Side-chain replacements in a minibinder against a MIP18 family-like protein

The target was a bacterial MIP18 family-like domain-containing protein.

Target sequence: MLTEQLIFTALKHVIDPEIGINIVDLGLVYDVKLLDGGDVSIKMTMTTAGCPLHESIARGAEDAVRQLEGVSGVKVDLVWDPPWTPDRISDWAKKQLGWK

Starting minibinder sequence: SMLSNLRTFLRLYRRYRRRMNREQRRIVRDFFYNFGVNPDEDVPEDAGRHNSMRQLRLSLLFYVNLLQQQAYRDPRLRDFYRDLFRLYREVRAQ

In silico complex, binder last:
Amino acid sequence: MLTEQLIFTALKHVIDPEIGINIVDLGLVYDVKLLDGGDVSIKMTMTTAGCPLHESIARGAEDAVRQLEGVSGVKVDLVWDPPWTPDRISDWAKKQLGWK
Amino acid sequence: SMLSNLRTFLRLYRRYRRRMNREQRRIVRDFFYNFGVNPDEDVPEDAGRHNSMRQLRLSLLFYVNLLQQQAYRDPRLRDFYRDLFRLYREVRAQ
């Protein structure tokens, strides 16, 4: 059964190739909406607006979710407001960075 | 070394901090606090003792990218960003 939790689990497979940490633990996924009929809307951001890799990472997110059973369509919106900050990084990812 | 790189970054911050606004200084100061460094004091001898060079490299990458956004909008930050990016490349090469 398709759920928002399954969508987040799928998004954890999408790795930022420069950092080697998934986009959910980096705090890049701002919102996930599962709509009637299996359409999925994702709002996400990047750590920098000028990164040429953001289109490829956004496509990776789209592809990971589209492969889930019950998904009819996927829309990924790259947003820049609110600005990403390191405070959005999960406790697990902060440990991978060695932060106190 | 961890200490050498933290001291180099602190020297860069102190050289350029007069050109930074409050938000820009907070961004850089948060990096130091993540490594147990008070940027108003000398780097303690045990700073980063339990951190790896990989952790330093990744943290520098995050803060370089964050400061790139600031430097795009604020030309007074461009020299600091250039010097910090050079430090990141030196750490990455290790």

Nothing was tested at the bench, so all structures and effects on binding here are predictions.

The first candidate made the replacement L58K in helix 3 of the starting binder, where Leu58 rested against target Ile19. It ranked lower than the parent, meaning the best design so far. The complex could not be placed reliably, but a charged lysine was probably a poor neighbour for that nonpolar side chain.

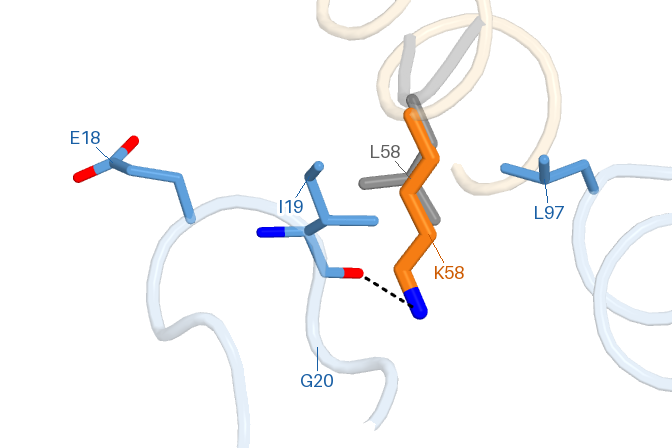
L58K, with the old side chain in gray, the new one in orange, and target Glu18, Ile19, Gly20 and Leu97 in blue. These views use one predicted model apiece and draw its polar contacts as dashes; the text follows the consensus of the predictions, so the two can differ.

G36E changed a binder loop glycine that only grazed target Lys100. The ranking held about level, and glycine stayed. The glutamate lay against Lys100, but that added contact apparently counted for little.

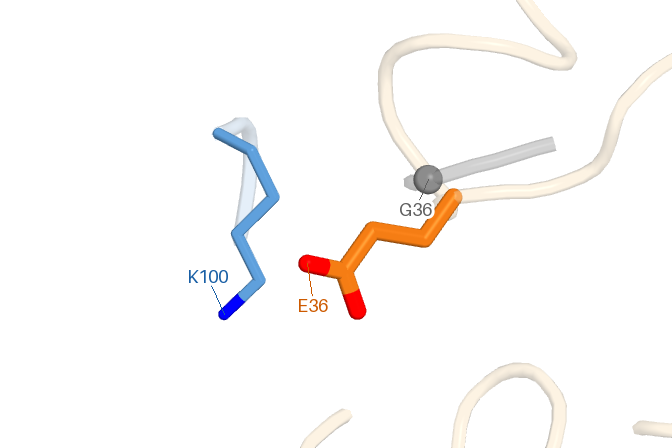
G36E beside target Lys100.

G36Y put an aromatic ring on the same glycine near target Lys100. This candidate came out behind in the prediction and had no dependable pose. Since glutamate had been tolerated, the trouble was more likely the bulky ring than the loss of glycine.

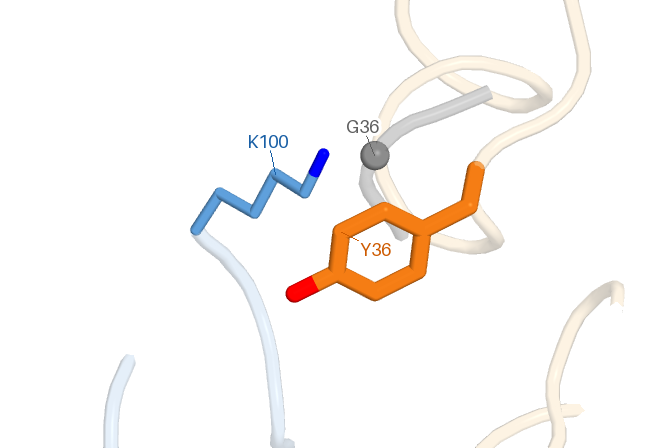
G36Y beside target Lys100.

In helix 3, binder Tyr63 leaned on target Trp99, and Y63F removed its hydroxyl. The modelled interaction got weaker. The binding geometry was uncertain, so no particular contact could be blamed.

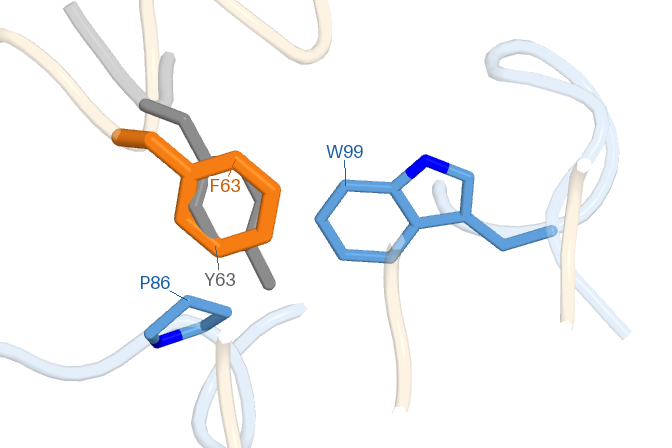
Y63F with target Pro86 and Trp99.

S59V replaced a helix 3 serine that hydrogen-bonded to target Trp99. It ranked lower, with no clear docking arrangement. Valine's side chain cannot make that bond, and its extra bulk may also have crowded the tryptophan.

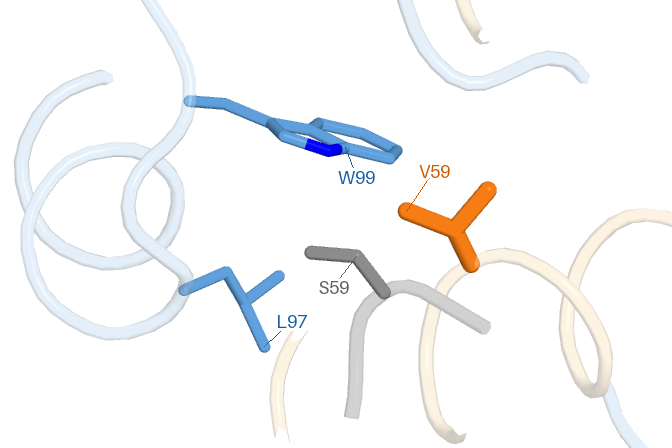
S59V with target Leu97 and Trp99.

F35W enlarged a helix 2 residue that brushed target Leu97 and Trp99. The prediction was essentially unchanged, and the parent stood. Tryptophan only skimmed those residues and Lys100, while binder Gln69 lost its hydrogen bond to the backbone of target Thr47. The larger ring seemingly found nothing to fill.

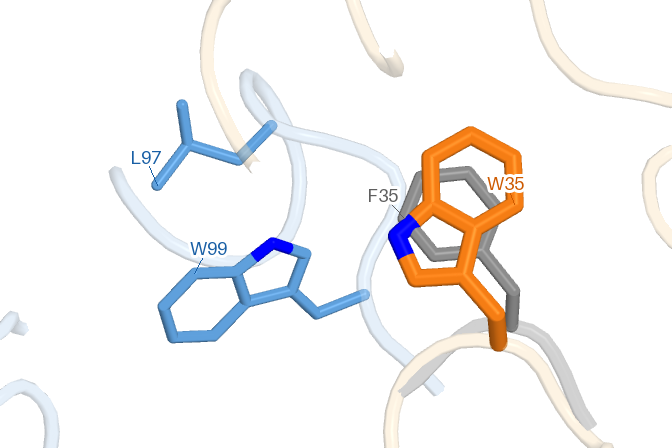
F35W near target Leu97 and Trp99.

Binder Phe62, in helix 3, sat among target Ile19, Trp84, Ile89 and Trp99, and F62Y gave it a hydroxyl. The candidate fell behind in the prediction. No trustworthy pose emerged, though a longer, polar-tipped side chain plausibly fitted this greasy pocket badly.

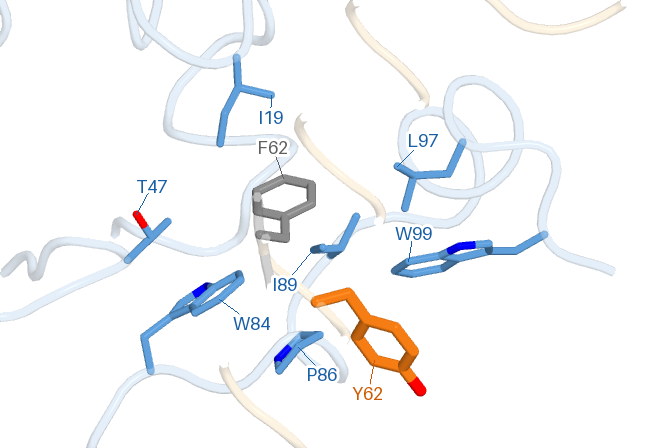
F62Y among target Ile19, Trp84, Ile89, Leu97 and Trp99.

F62E exchanged the same pocket-bound ring for an acidic side chain. The modelled interaction weakened, and the binder's placement was unresolved. Burying a carboxylate among nonpolar groups means stripping away its water with little in return, which was the likely cost.

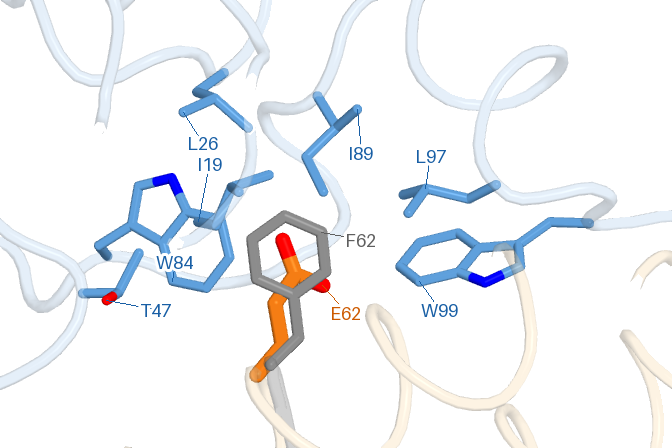
F62E laid onto the parent's pose, with target Ile19, Leu26, Trp84, Ile89 and Trp99.

One helical turn along, binder Leu66 touched target Pro86. With the replacement L66W, the design ranked far higher and became the parent. Trp66 spread across target Trp84, Thr85 and Pro86, suggesting that a broad, flat indole covered this surface better than leucine. Elsewhere, binder Ile27 met target Thr85, and binder Gln55 traded contact with target Gly98 for a hydrogen bond to the Gln96 backbone. Binder Glu23 also came near the like-charged target Asp87.

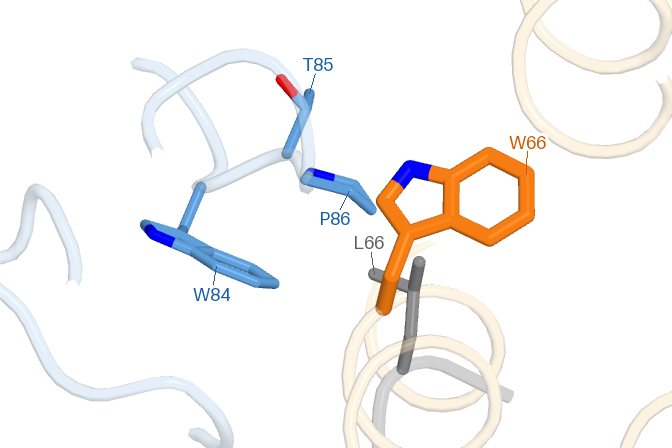
L66W against target Trp84, Thr85 and Pro86.

In this parent, Ile27 of helix 2 lay against target Thr85 and Pro86, and I27F made it aromatic. The modelled interaction got much weaker. Phenylalanine contacted Thr85 and Asp87 but left Pro86, so it probably matched the surface poorly. A new contact between binder Leu61 and target Ile19 did not compensate, nor did separating binder Glu23 from Asp87.

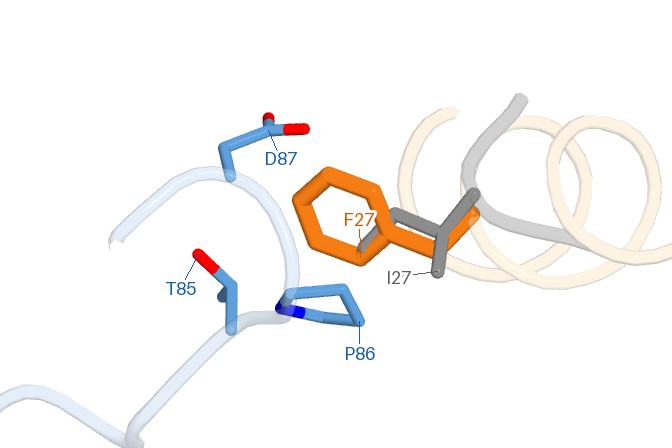
I27F with target Thr85, Pro86 and Asp87.

N65R replaced a helix 3 asparagine that touched and hydrogen-bonded to target Thr47. It came out ahead in the prediction and was carried forward with L66W. Arginine kept the Thr47 interactions, reached target Ile19 and Thr48, and formed salt bridges with Asp16 and Glu18. Its long, positive side chain presumably suited that acidic loop. Binder Asn34 also gained a hydrogen bond to the backbone of target Lys100, while binder Gln69 swapped its Thr47 backbone bond for contact with target Pro83.

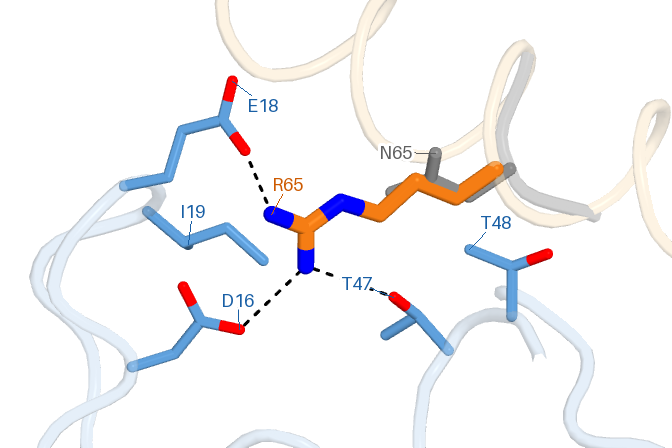
N65R with target Asp16, Glu18, Ile19, Thr47 and Thr48.

I27N put a small polar residue where binder Ile27 covered target Thr85 and Pro86. This ranked far below the parent. Asparagine scarcely reached Thr85, and binder Arg26 lost its salt bridge to target Asp87, although binder Asp30 also moved clear of that like charge. Together with I27F, this pointed to a need for both nonpolar character and a suitable shape.

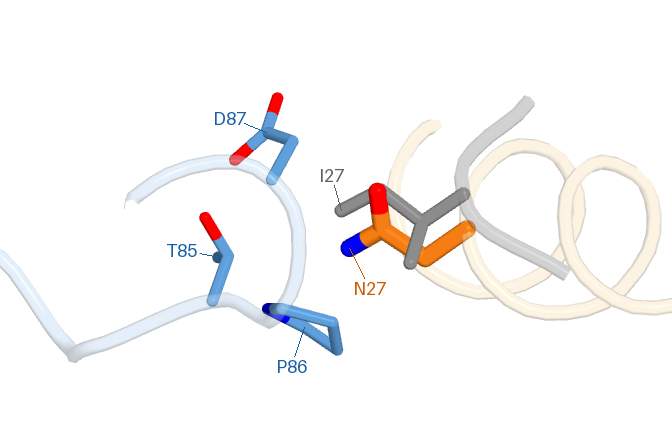
I27N with target Thr85, Pro86 and Asp87.

F62L trimmed binder Phe62, which by then contacted target Ile19, Leu26, Trp84, Ile89, Leu97 and Trp99. The modelled interaction got stronger, and F62L joined L66W and N65R in the parent. Leucine kept all of those neighbours except Leu26 and Ile89, and binder Leu61 gained target Ile19. Binder Asn34 and Gln68 lost hydrogen bonds, and Leu58 lost its packing with target Leu97. The contacts alone did not explain the gain, but a smaller, still nonpolar side chain may have settled into the pocket more easily.

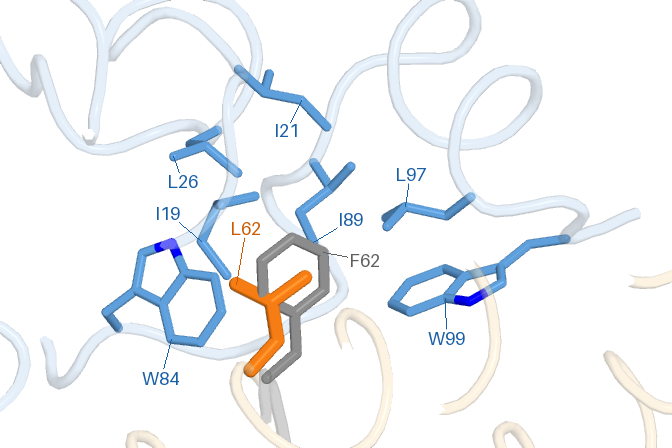
F62L among target Ile19, Leu26, Trp84, Ile89, Leu97 and Trp99.

Y63L removed the ring of binder Tyr63, then resting on target Pro86 and Trp99. The ranking hardly moved, and tyrosine was retained. Leucine made no lasting target contact, so neither ring nor hydroxyl seemed essential in this parent. Y63F had been tried on the starting design, which was perhaps less forgiving.

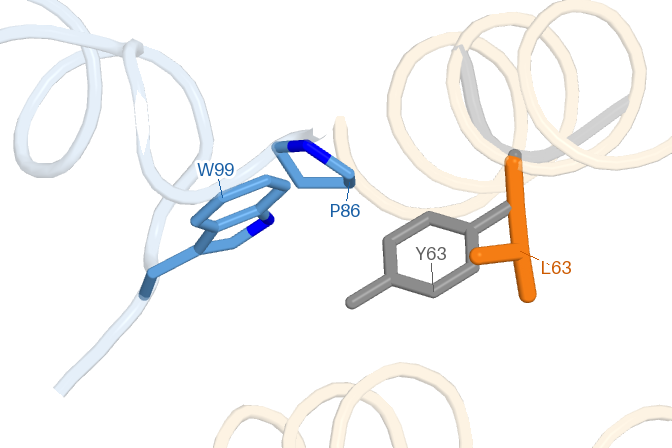
Y63L with target Pro86 and Trp99.

L58A shortened the binder leucine lying against target Ile19. Candidate and parent came out about even in the prediction, so Leu58 remained. Alanine only brushed target Ile19 and Leu97, while binder Leu62 picked up target Leu26. This suggested that L58K had suffered more from adding lysine than from losing leucine, although the parents differed.

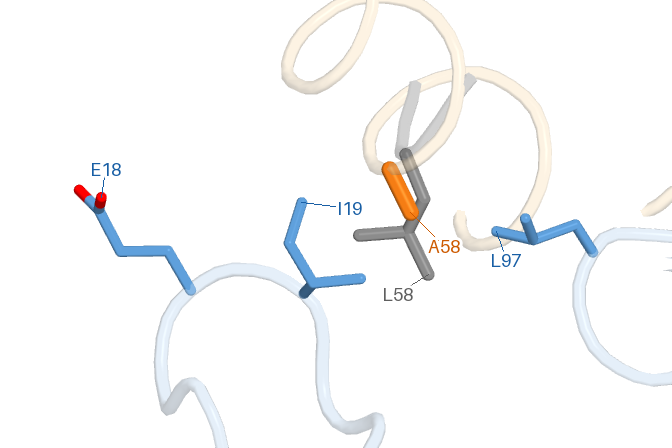
L58A near target Glu18, Ile19 and Leu97.

N34H replaced a helix 2 asparagine that sat against target Trp99. It ranked about the same and was not kept. Histidine touched the same tryptophan, apparently offering nothing extra.

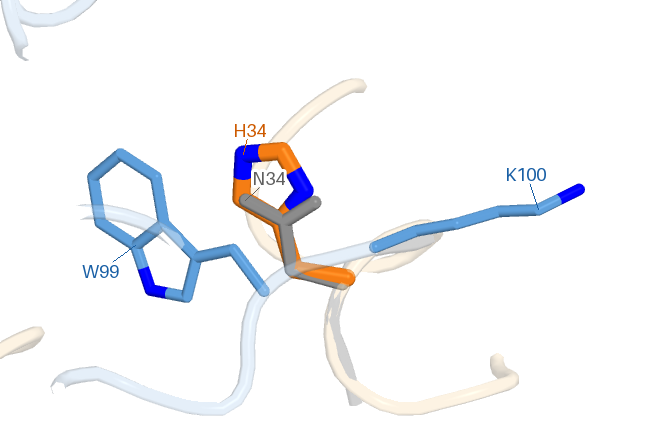
N34H with target Trp99 and Lys100.

The best design overall carried F62L, N65R and L66W. It ranked far higher than the start, and its interface was predicted with confidence.

Final sequence: SMLSNLRTFLRLYRRYRRRMNREQRRIVRDFFYNFGVNPDEDVPEDAGRHNSMRQLRLSLLLYVRWLQQQAYRDPRLRDFYRDLFRLYREVRAQ

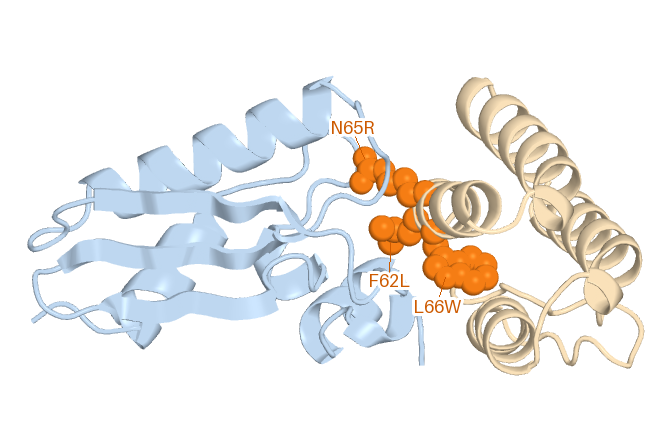
The whole final complex, with the target in pale blue, the binder in pale orange, and the F62L, N65R and L66W side chains as orange spheres.

Against this target, the predictions favored an interface built on binder helix 3. That meant a broad aromatic at position 66 over target Trp84 to Pro86, arginine at 65 reaching target Asp16 and Glu18, and a nonpolar residue at 62, with leucine ahead of phenylalanine. They also favored keeping binder Ser59 bonded to target Trp99 and, on helix 2, Ile27 against target Thr85 and Pro86.

The replacements to avoid, by these predictions, were above all phenylalanine or asparagine at binder position 27, then polar or charged groups at 62, lysine at 58, valine at 59 and tyrosine at 36. Position 63 gave mixed results, and the larger side chains tried at 34 and 35 brought no predicted benefit.